The target was a creatininase from Oscillospiraceae, with this sequence: MNKGAAAPLFICNQEGVRPMLKPINQMSWLEVDALDRSRLAYVLPVGSTEQHGRHLPVGTDDLILQTSLDGLEKHLKTENTFLRLPTLHYGNSFEHLDFPGTVTLRTATMLAFVEDLMMCMQRHQVKYLVIVNSHGGNAPVFHAMAQEWGQRFGIRVFNIDYFGSNFFQDAQPLLQTAINQDIHGGEIETAYLQYALPQTVKADFIRPENDVFVELKNYYYGWLTRDLAPGSGLLGGASRSTLETGEKLFRYVQDKLAGYFHAFDKELNDARK

Its binding site spread across several helices and neighboring loops, combining nonpolar patches, charged side chains and a stretch rich in aromatic rings. The starting design was a helical minibinder of 67 residues: MTEVERLMEEAREKMPDSDMGYYFQLRNLENAAKSLSPDLRRRVEKGLENYLRRLIRRIEAEQRRRR

Predicted structure:
């Protein structure tokens, strides 16, 4: 029967609203059940809780995820529904564990979480998962396991990684810091949050003497931030950040995300043919 | 030398300097796998092998396009 909530949904659809990045945590099970499973993908945002130098909050990865995904819905024009799951706020952060506020998961815990999610997806015949990851330490395990998950659960995995990938490779002209030296809490993350959520940035601690630039060696299994940047925990060019760079990075992230979701939308459409 | 170790060395040799941060994250996973239960270790190591083969082919294809 028609209800007040149903009436607004009709109005939104008439104005060119498409099945897009909807937050599941604001839907009843009945509303989820009404979705067309053949046109449905789940989106799992994955961040971390870890030190980001003296000037950025331990929730930096989550805040970048939140602000980038929250702004995206109005830019998507998709035929399929991308249903946004609650964020996994913890990741693999062992390299930062010497700094208070860091909370890390073991690799086995991360695998178990995603596989429990996939078990639920399997039960409900949801066949597509997009993992949107904002922390470089998380990326390898998701990349390594995607094929097995497809075989084991029948769920196709799409990966978007802000870090641990080439996501920012085309952003180099916006930056003063070489991307391969902007490793943690550097110019990218500082500029982005100064623009998107300035109240979370501790600007008094953005200082040139806190910038640490290192060349990582391939023979260091399990390098630790305490050995590379024991003072600040910062590995990059945070003091080079500007509000102008932050605005451009925000738009860059929006454009990249929209491109990925439109490409995934096409993949889902093609798979039905 | 395990197949993962061989593929990690090949990736290191071929990977552009701009990607070395990710290379170190892949080595962190390789090392972390050694502490997993035997069954989970086998699964993660196989996944890493398969991913590394695809990564190396992608790097080689990119290098050919630049010629």
């Amino acid at each position: 029967m028609n209800k007040g909530a149903a009436a607004p949904l009709f109005i939104c659809n008439q104005e060119g609203v498409r099945p897009m990045l909807k937050p599941i945590n604001q839907m009843s099970w009945l509303e989820v059940d009404a979705l067309d499973r053949s046109r449905l993908a789940y989106v799992l945002p994955v961040g971390s809780t870890e030190q980001h130098g003296r000037h950025l909050p331990v929730g930096t990865d989550d805040l970048i995820l939140q602000t980038s995904l929250d702004g995206l819905e109005k830019h998507l024009k998709t035929e399929n529904t991308f249903l946004r799951l609650p964020t996994l706020h913890y990741g693999n952060s062992f390299e930062h564990l010497d700094f208070p506020g860091t909370v890390t998961l073991r690799t086995a815990t991360m695998l178990a979480f995603v596989e429990d999610l996939m078990m639920c997806m399997q039960r409900h015949q949801v066949k597509y998962l997009v993992i949107v990851n904002s922390h470089g330490g998380n990326a390898p395990v998701f990349h390594a396991m995607a094929q097995e998950w497809g075989q084991r659960f029948g769920i196709r995995v799409f990966n978007i990684d802000y870090f641990g990938s080439n996501f920012f490779q085309d952003a180099q002209p916006l930056l003063q810091t070489a991307i391969n030296q902007d490793i943690h809490g550097g110019e990218i993350e500082t500029a982005y949050l100064q623009y998107a959520l300035p109240q979370t940035v501790k600007a008094d601690f953005i200082r040139p003497e806190n910038d640490v630039f290192v060349e990582l060696k391939n023979y260091y299994y399990g390098w630790l931030t305490r050995d590379l940047a024991p003072g600040s925990g910062l590995l990059g060019g945070a003091s080079r950040s500007t509000l102008e760079t932050g605005e451009k990075l925000f738009r860059y992230v929006q454009d990249k995300l929209a491109g990925y979701f439109h490409a995934f939308d096409k993949e889902l459409n093609d798979a039905r043919k | 030398m395990t197949e993962v170790e061989r593929l990690m060395e090949e990736a290191r040799e071929k990977m552009p300097d701009s990607d070395m941060g990710y290379y170190f994250q892949l080595r962190n996973l390789e090392n972390a796998a050694k502490s997993l239960s035997p069954d989970l270790r086998r699964r993660v190591e196989k996944g890493l092998e398969n991913y590394l083969r695809r990564l190396i082919r992608r790097i080689e294809a990119e290098q050919r396009r630049r010629r």

All structures and binding outcomes described here were computed predictions, with none measured in an experiment.

The binder's second helix lay against the target around Pro140 and along the stretch from Leu216 to Trp223. The following loop met the target's Thr107 and Ala108, and the third helix ran past its Leu111, Glu115, Glu148 and His143. Each round made one substitution in the incumbent, the best design up to that point. Throughout, residues numbered above 67 belong to the target and the others to the binder.

The first round put lysine in place of Leu40, which rested against the target's Ala108 and Leu111 from the binder's third helix. Predicted binding worsened sharply. The variant could not be placed on the target with confidence, so its contacts were unknown, but a charged amino group was probably a poor match for two nonpolar neighbors.

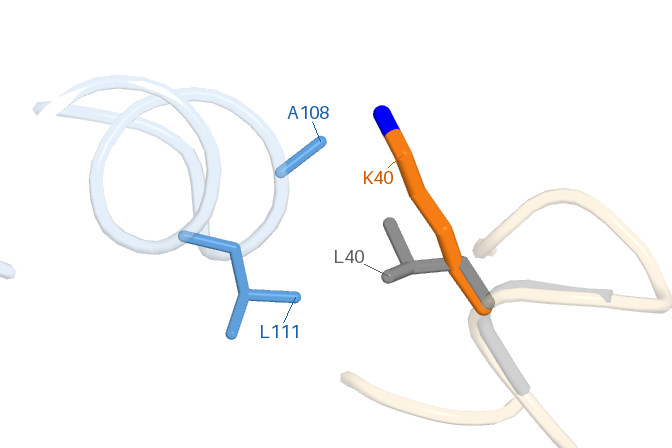
Lysine (orange) in place of the binder's Leu40 (gray), with the target's Ala108 and Leu111 in blue. These views use one predicted model apiece and draw its polar contacts as dashes; the discussion ignores those that don't recur across predictions.

Next came phenylalanine in place of Arg43. This third-helix arginine formed salt bridges with the target's Glu115 and Glu148 and lay against Met145, close to the like charge of Arg152. The substitution severely compromised predicted affinity. No reliable arrangement of the complex emerged, which suggested that pairing with the glutamates mattered more than any repulsion from Arg152.

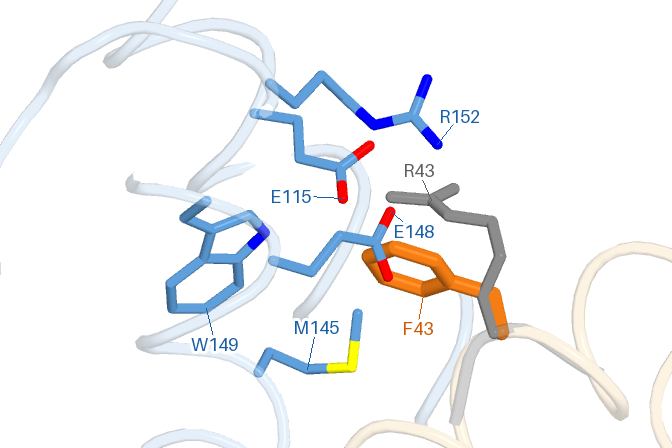
Phenylalanine in place of Arg43, overlaid on the earlier design's pose, near the target's Glu115, Met145, Glu148 and Arg152.

The third round tried isoleucine in place of Leu36, the loop residue that covered the target's Thr107 and Ala108. Modelled binding was much weaker than the incumbent's. Isoleucine only grazed Ala108. Because the two side chains are isomers, shape was the likely cause: isoleucine branches next to the backbone, whereas leucine carries its fork farther out.

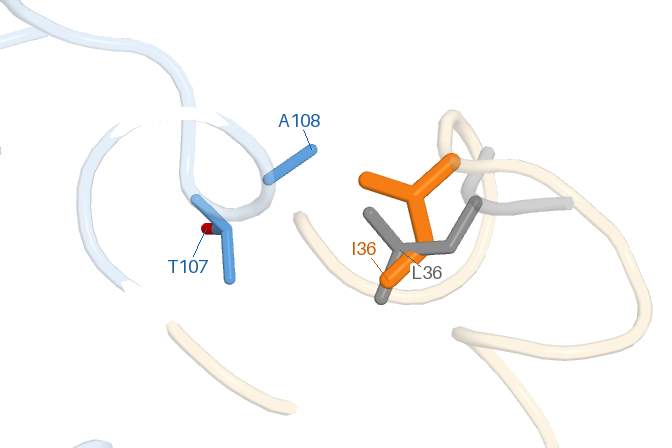
Isoleucine in place of Leu36, beside the target's Thr107 and Ala108.

In the second helix, asparagine in place of Phe24 removed a ring that touched the target's Leu216, Lys217, Asn218 and Trp223. The variant was predicted to associate about as readily as the incumbent, which was kept. Asparagine made a hydrogen bond to the backbone of Lys217 and leaned on Tyr221, while the binder's Arg43 left Met145 and its Tyr51 lost a hydrogen bond to His143. The new contacts apparently offset the losses, and the ring seemed dispensable.

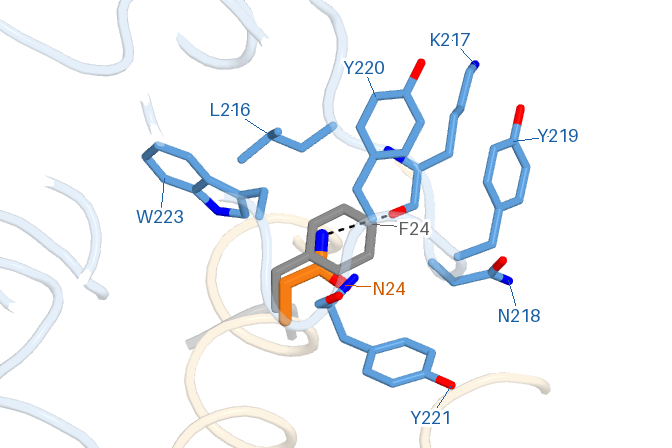
Asparagine in place of Phe24, along the target's stretch from Leu216 to Trp223.

The fifth round returned to the partner of the target's Glu115 and Glu148, with tyrosine in place of Arg43. Computed binding fell steeply. Tyrosine formed a hydrogen bond with Glu115 and lay against Met145 and Arg152. Elsewhere, the binder's Leu48 and Tyr51 reached Ala144, and its Asn50 bonded to Glu148. These additions did not appear to replace the salt bridges, and both aromatic replacements pointed to a need for positive charge.

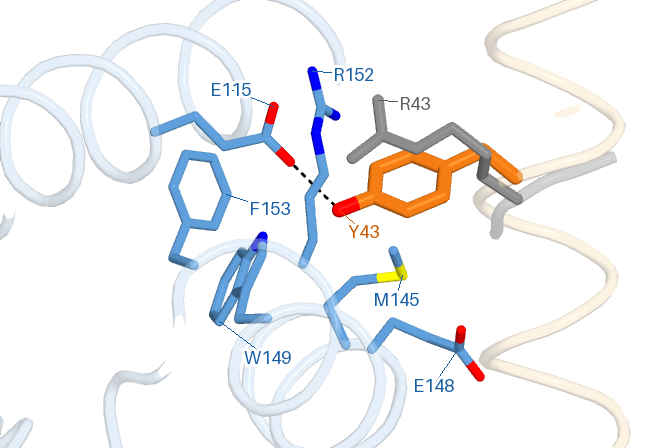
Tyrosine in place of Arg43, among the target's Glu115, Met145, Glu148 and Arg152.

Glutamate in place of Arg12 reversed a charge on the first helix, at a position with no consistent target contact. The substitution reduced predicted affinity. Glutamate merely brushed the target's Asn218 and Tyr219, and those faint contacts did not explain the result.

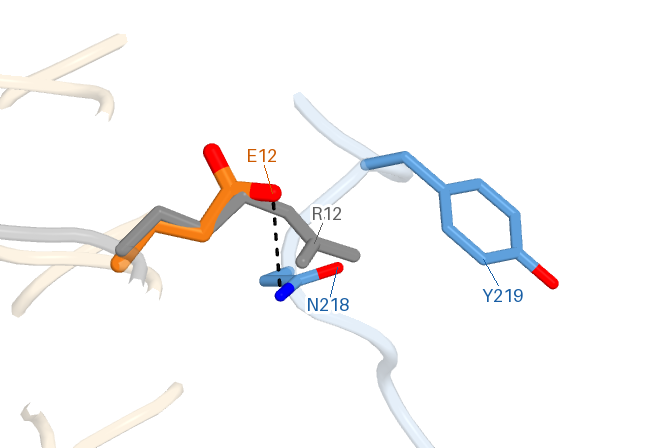
Glutamate in place of Arg12, near the target's Asn218 and Tyr219.

The seventh round put tyrosine in place of Asn50, a third-helix residue that just reached the target's Gln147. Binding was predicted to weaken relative to the incumbent. The ring settled against Gln147 and the binder's Leu48 met Ala144, but its Arg54 lost a hydrogen bond to Gln147. The larger side chain may have displaced a more useful polar partner.

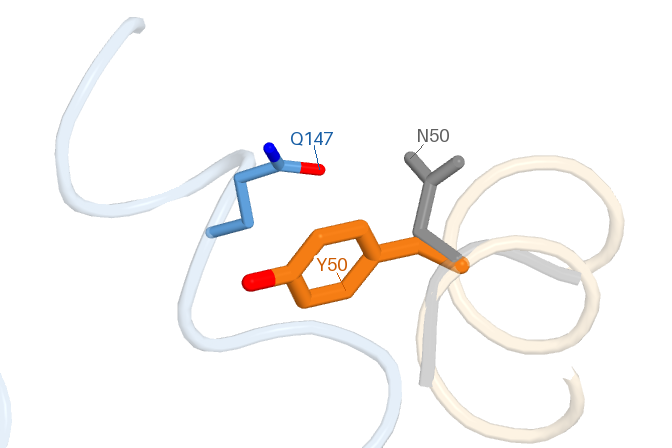
Tyrosine in place of Asn50, next to the target's Gln147.

Glutamate in place of Leu36 then changed the loop's contact with the target's Thr107 and Ala108. This variant was expected to associate far less readily than the incumbent. Its position on the target remained uncertain. A carboxylate is costly to strip of water, and this small, uncharged patch presumably offered little in return.

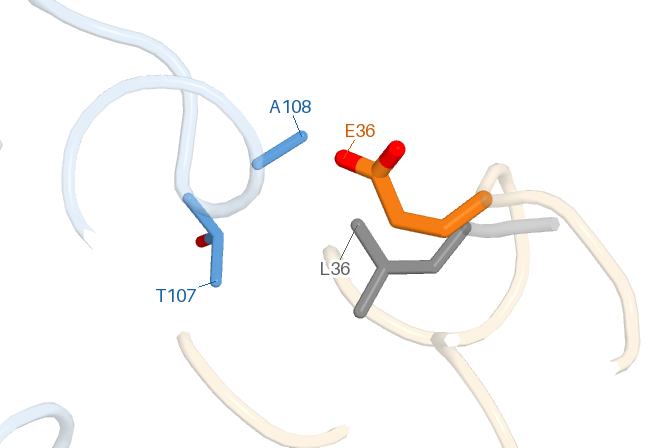
Glutamate in place of Leu36, with the target's Thr107 and Ala108.

The ninth round tried glutamine in place of Leu40, opposite the target's Ala108 and Leu111. Predicted binding worsened, though less drastically than with lysine. Glutamine kept the contact with Leu111 but not Ala108. The binder's Leu36 and Val44 also met Leu111, and its Arg43 shifted from Met145 toward Arg152. A neutral amide seemed easier to accommodate than a charge, yet still inferior to a hydrocarbon.

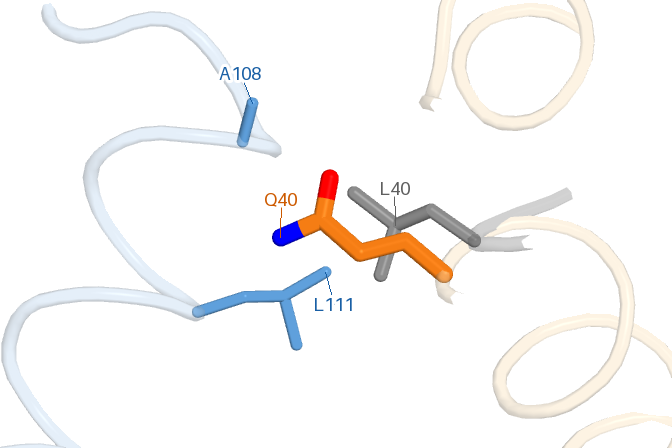
Glutamine in place of Leu40, facing the target's Ala108 and Leu111.

Farther along the third helix came methionine in place of Tyr51, whose side chain both lay against the target's His143 and formed a hydrogen bond with it. The substitution cost a great deal of computed affinity. No dependable binding geometry was found. Flexible methionine has neither a flat ring nor a hydroxyl, and either absence could have been responsible.

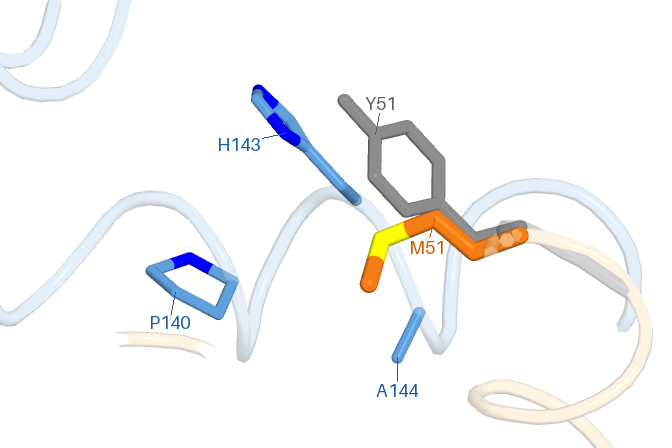
Methionine in place of Tyr51, with the target's Pro140, His143 and Ala144.

The eleventh round put alanine in place of Gly21, a second-helix residue with no lasting contact to the target. Modelled binding improved, and the variant became the incumbent. The new methyl group touched the target's Ile183, while the binder's Arg43 gained contact with Arg152 and its Leu48 with Ala144. Alanine may have filled a small gap, and its greater preference for helical structure may also have steadied the binder.

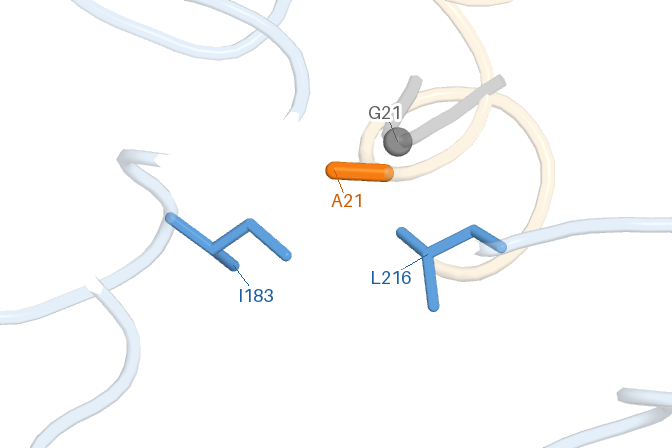
Alanine in place of Gly21, near the target's Ile183 and Leu216.

With Ala21 carried forward, lysine was again tried in place of Leu40, the partner of the target's Ala108 and Leu111. The variant was predicted to associate much less readily than the new incumbent. Lysine made no sustained contact. The binder's Val44 met Leu111 and its Asn31 met Tyr221, while its Arg43 drew away from Arg152. The same outcome in two backgrounds strengthened the inference that this patch preferred a nonpolar side chain.

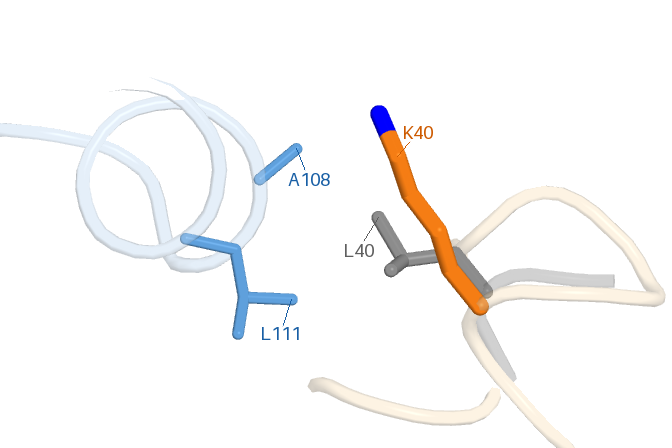
Lysine in place of Leu40, shown beside the target's Ala108 and Leu111.

The thirteenth round tried leucine in place of Phe24, which in this incumbent lay against the target's Leu216, Tyr220, Tyr221 and Trp223. Predicted binding improved, and the design carrying both Ala21 and Leu24 took over. Leucine fitted among Leu216, Tyr219, Gly222 and Trp223. Along the same helix, Gln25 reached Trp223, and Asn28 and Asn31 formed hydrogen bonds to the backbones of Trp223 and Tyr221, respectively. A smaller side chain probably let the helix and the target loop settle together, while keeping the nonpolar character that asparagine had lacked.

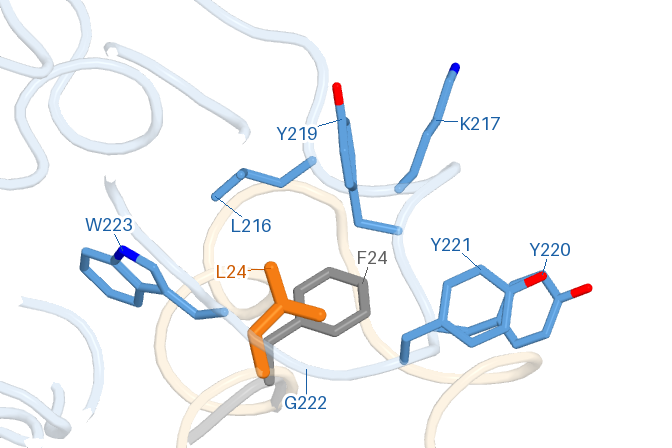
Leucine in place of Phe24, among the target's Leu216, Tyr219, Gly222 and Trp223.

Proline in place of Arg54 followed, at a third-helix position that supplied a hydrogen bond to the target's Gln147. The substitution lowered expected affinity. Proline held no steady contact, and although the binder's Asn50 moved against Gln147, its Arg43 lost touch with Arg152. Both the missing bond and proline's tendency to disrupt helices were plausible causes, and this round could not separate them.

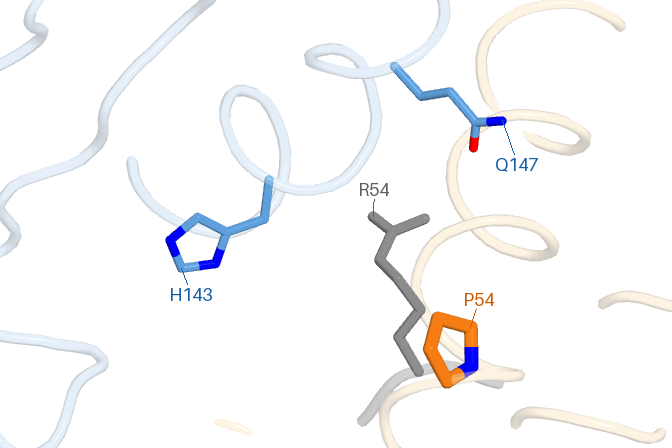
Proline in place of Arg54, near the target's His143 and Gln147.

The fifteenth round put tyrosine in place of Leu36, still seated on the target's Thr107 and Ala108. Computed binding was far weaker than the incumbent's. Tyrosine touched Thr107 and made a hydrogen bond to it, but left Ala108. Distant contacts also disappeared, between the binder's Arg12, Leu24 and Gln25 and the target's Tyr220, Gly222 and Gly137, respectively. Taken with isoleucine and glutamate, this suggested that leucine's particular shape helped position the whole binder.

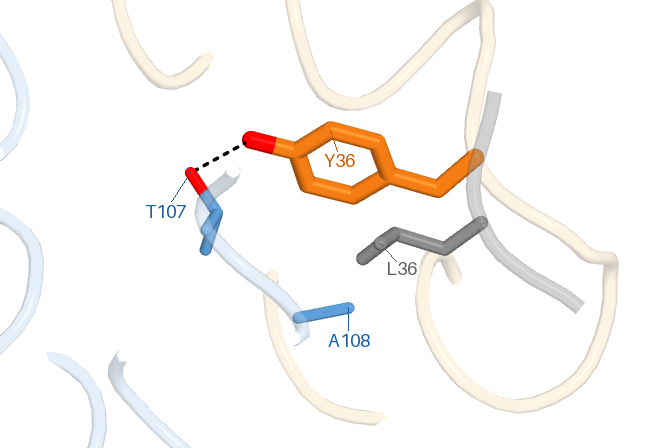
Tyrosine in place of Leu36, opposite the target's Thr107 and Ala108.

Back in the second helix, methionine in place of Tyr22 removed a side chain that contacted the target's Pro140, His143 and Gly164 and formed a hydrogen bond with His143. The variant was predicted to associate far less readily than the incumbent. Methionine only skimmed Gly164. The binder's Arg12 and Met20 met Asn218, but Arg12 left Tyr220, and Leu24 left Tyr219 and Gly222. As at position 51, methionine seemed unable to stand in for a ring and hydroxyl beside His143.

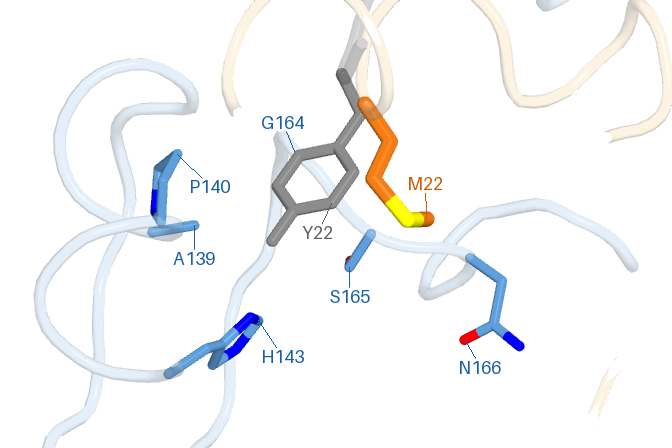
Methionine in place of Tyr22, with the target's Pro140, His143 and Gly164.

The seventeenth round tried phenylalanine in place of Leu29, which rested on the target's Pro140 and Val141 from the second helix. Modelled binding declined. The ring kept both partners and extended to Thr107 and Ala144. The binder's Tyr51 also gained Ala144, and its Arg12 and Met20 gained Asn218, but Gln25 lost Pro140, Leu24 lost Tyr219 and Arg12 lost Tyr220. The extra bulk probably bought local contact at the expense of the overall fit.

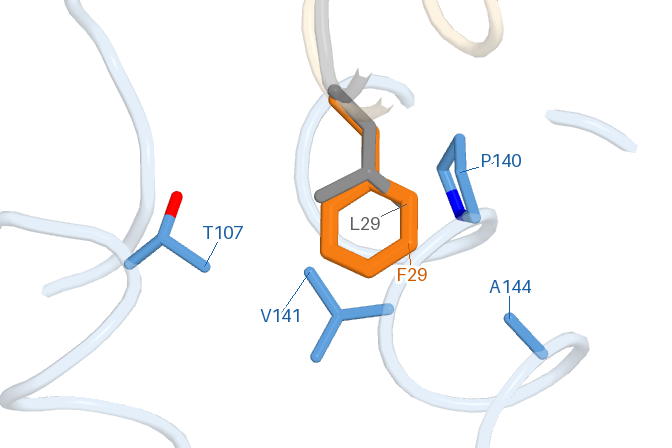
Phenylalanine in place of Leu29, among the target's Thr107, Pro140, Val141 and Ala144.

Valine in place of Ala21 enlarged a side chain that by then only lightly touched the target's Ile183, Leu216 and Trp223. The substitution compromised predicted affinity. Valine pressed against Ile183 and Leu216, and the binder's Asn31 leaned on Tyr221, but its Gln25 lost a hydrogen bond to Glu95 and its Arg12 parted from Tyr220. The position appeared to suit a single methyl group, with valine either too bulky or less comfortable in the helix.

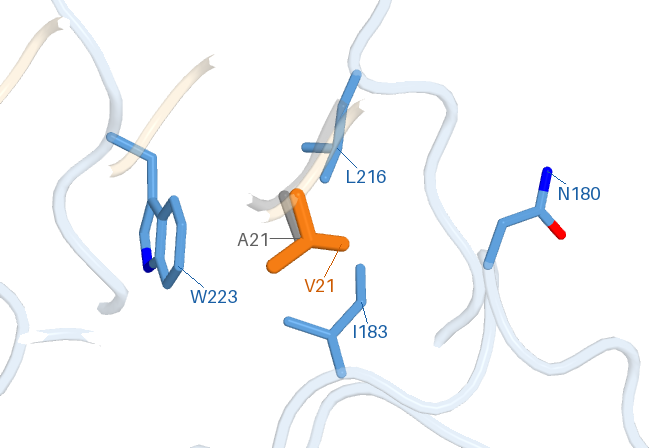
Valine in place of Ala21, near the target's Ile183, Leu216 and Trp223.

The best design overall carried alanine in place of Gly21 and leucine in place of Phe24, and it was predicted to bind far better than the starting design, with a confidently modelled interface. Its sequence was: MTEVERLMEEAREKMPDSDMAYYLQLRNLENAAKSLSPDLRRRVEKGLENYLRRLIRRIEAEQRRRR

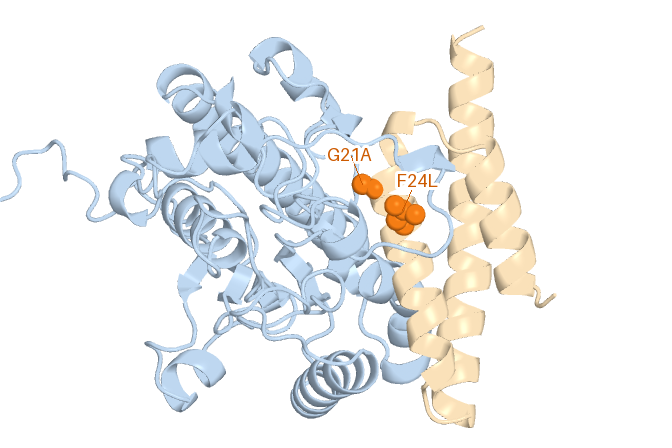
The whole final complex, with the target in pale blue, the binder in pale orange and its substituted Ala21 and Leu24 side chains as orange spheres.

For this target, the predictions favored a second helix with carefully sized nonpolar side chains: alanine at 21 near Ile183, leucine at 24 against Leu216 and Trp223, and leucine at 29 over Pro140 and Val141. In that arrangement, the binder's Arg27, Asn28 and Asn31 formed hydrogen bonds to the backbone of the target's aromatic loop, although those positions were never varied. The predictions also favored leucines at 36 and 40 on the patch formed by Thr107, Ala108 and Leu111, tyrosines at 22 and 51 beside His143, and arginine at 43 between Glu115 and Glu148. More tentatively, they supported keeping the hydrogen bond from Arg54 to Gln147.

They disfavored polar or charged replacements for the leucines at 36 and 40, even a change of branching at 36, neutral rings at 43 and methionine for either tyrosine. Added bulk at 21, 29 or 50, glutamate at 12 and proline at 54 also lowered predicted binding. Larger side chains often found new partners while disturbing others, so the favored designs were those whose side chains fitted locally and preserved the polar contacts around them.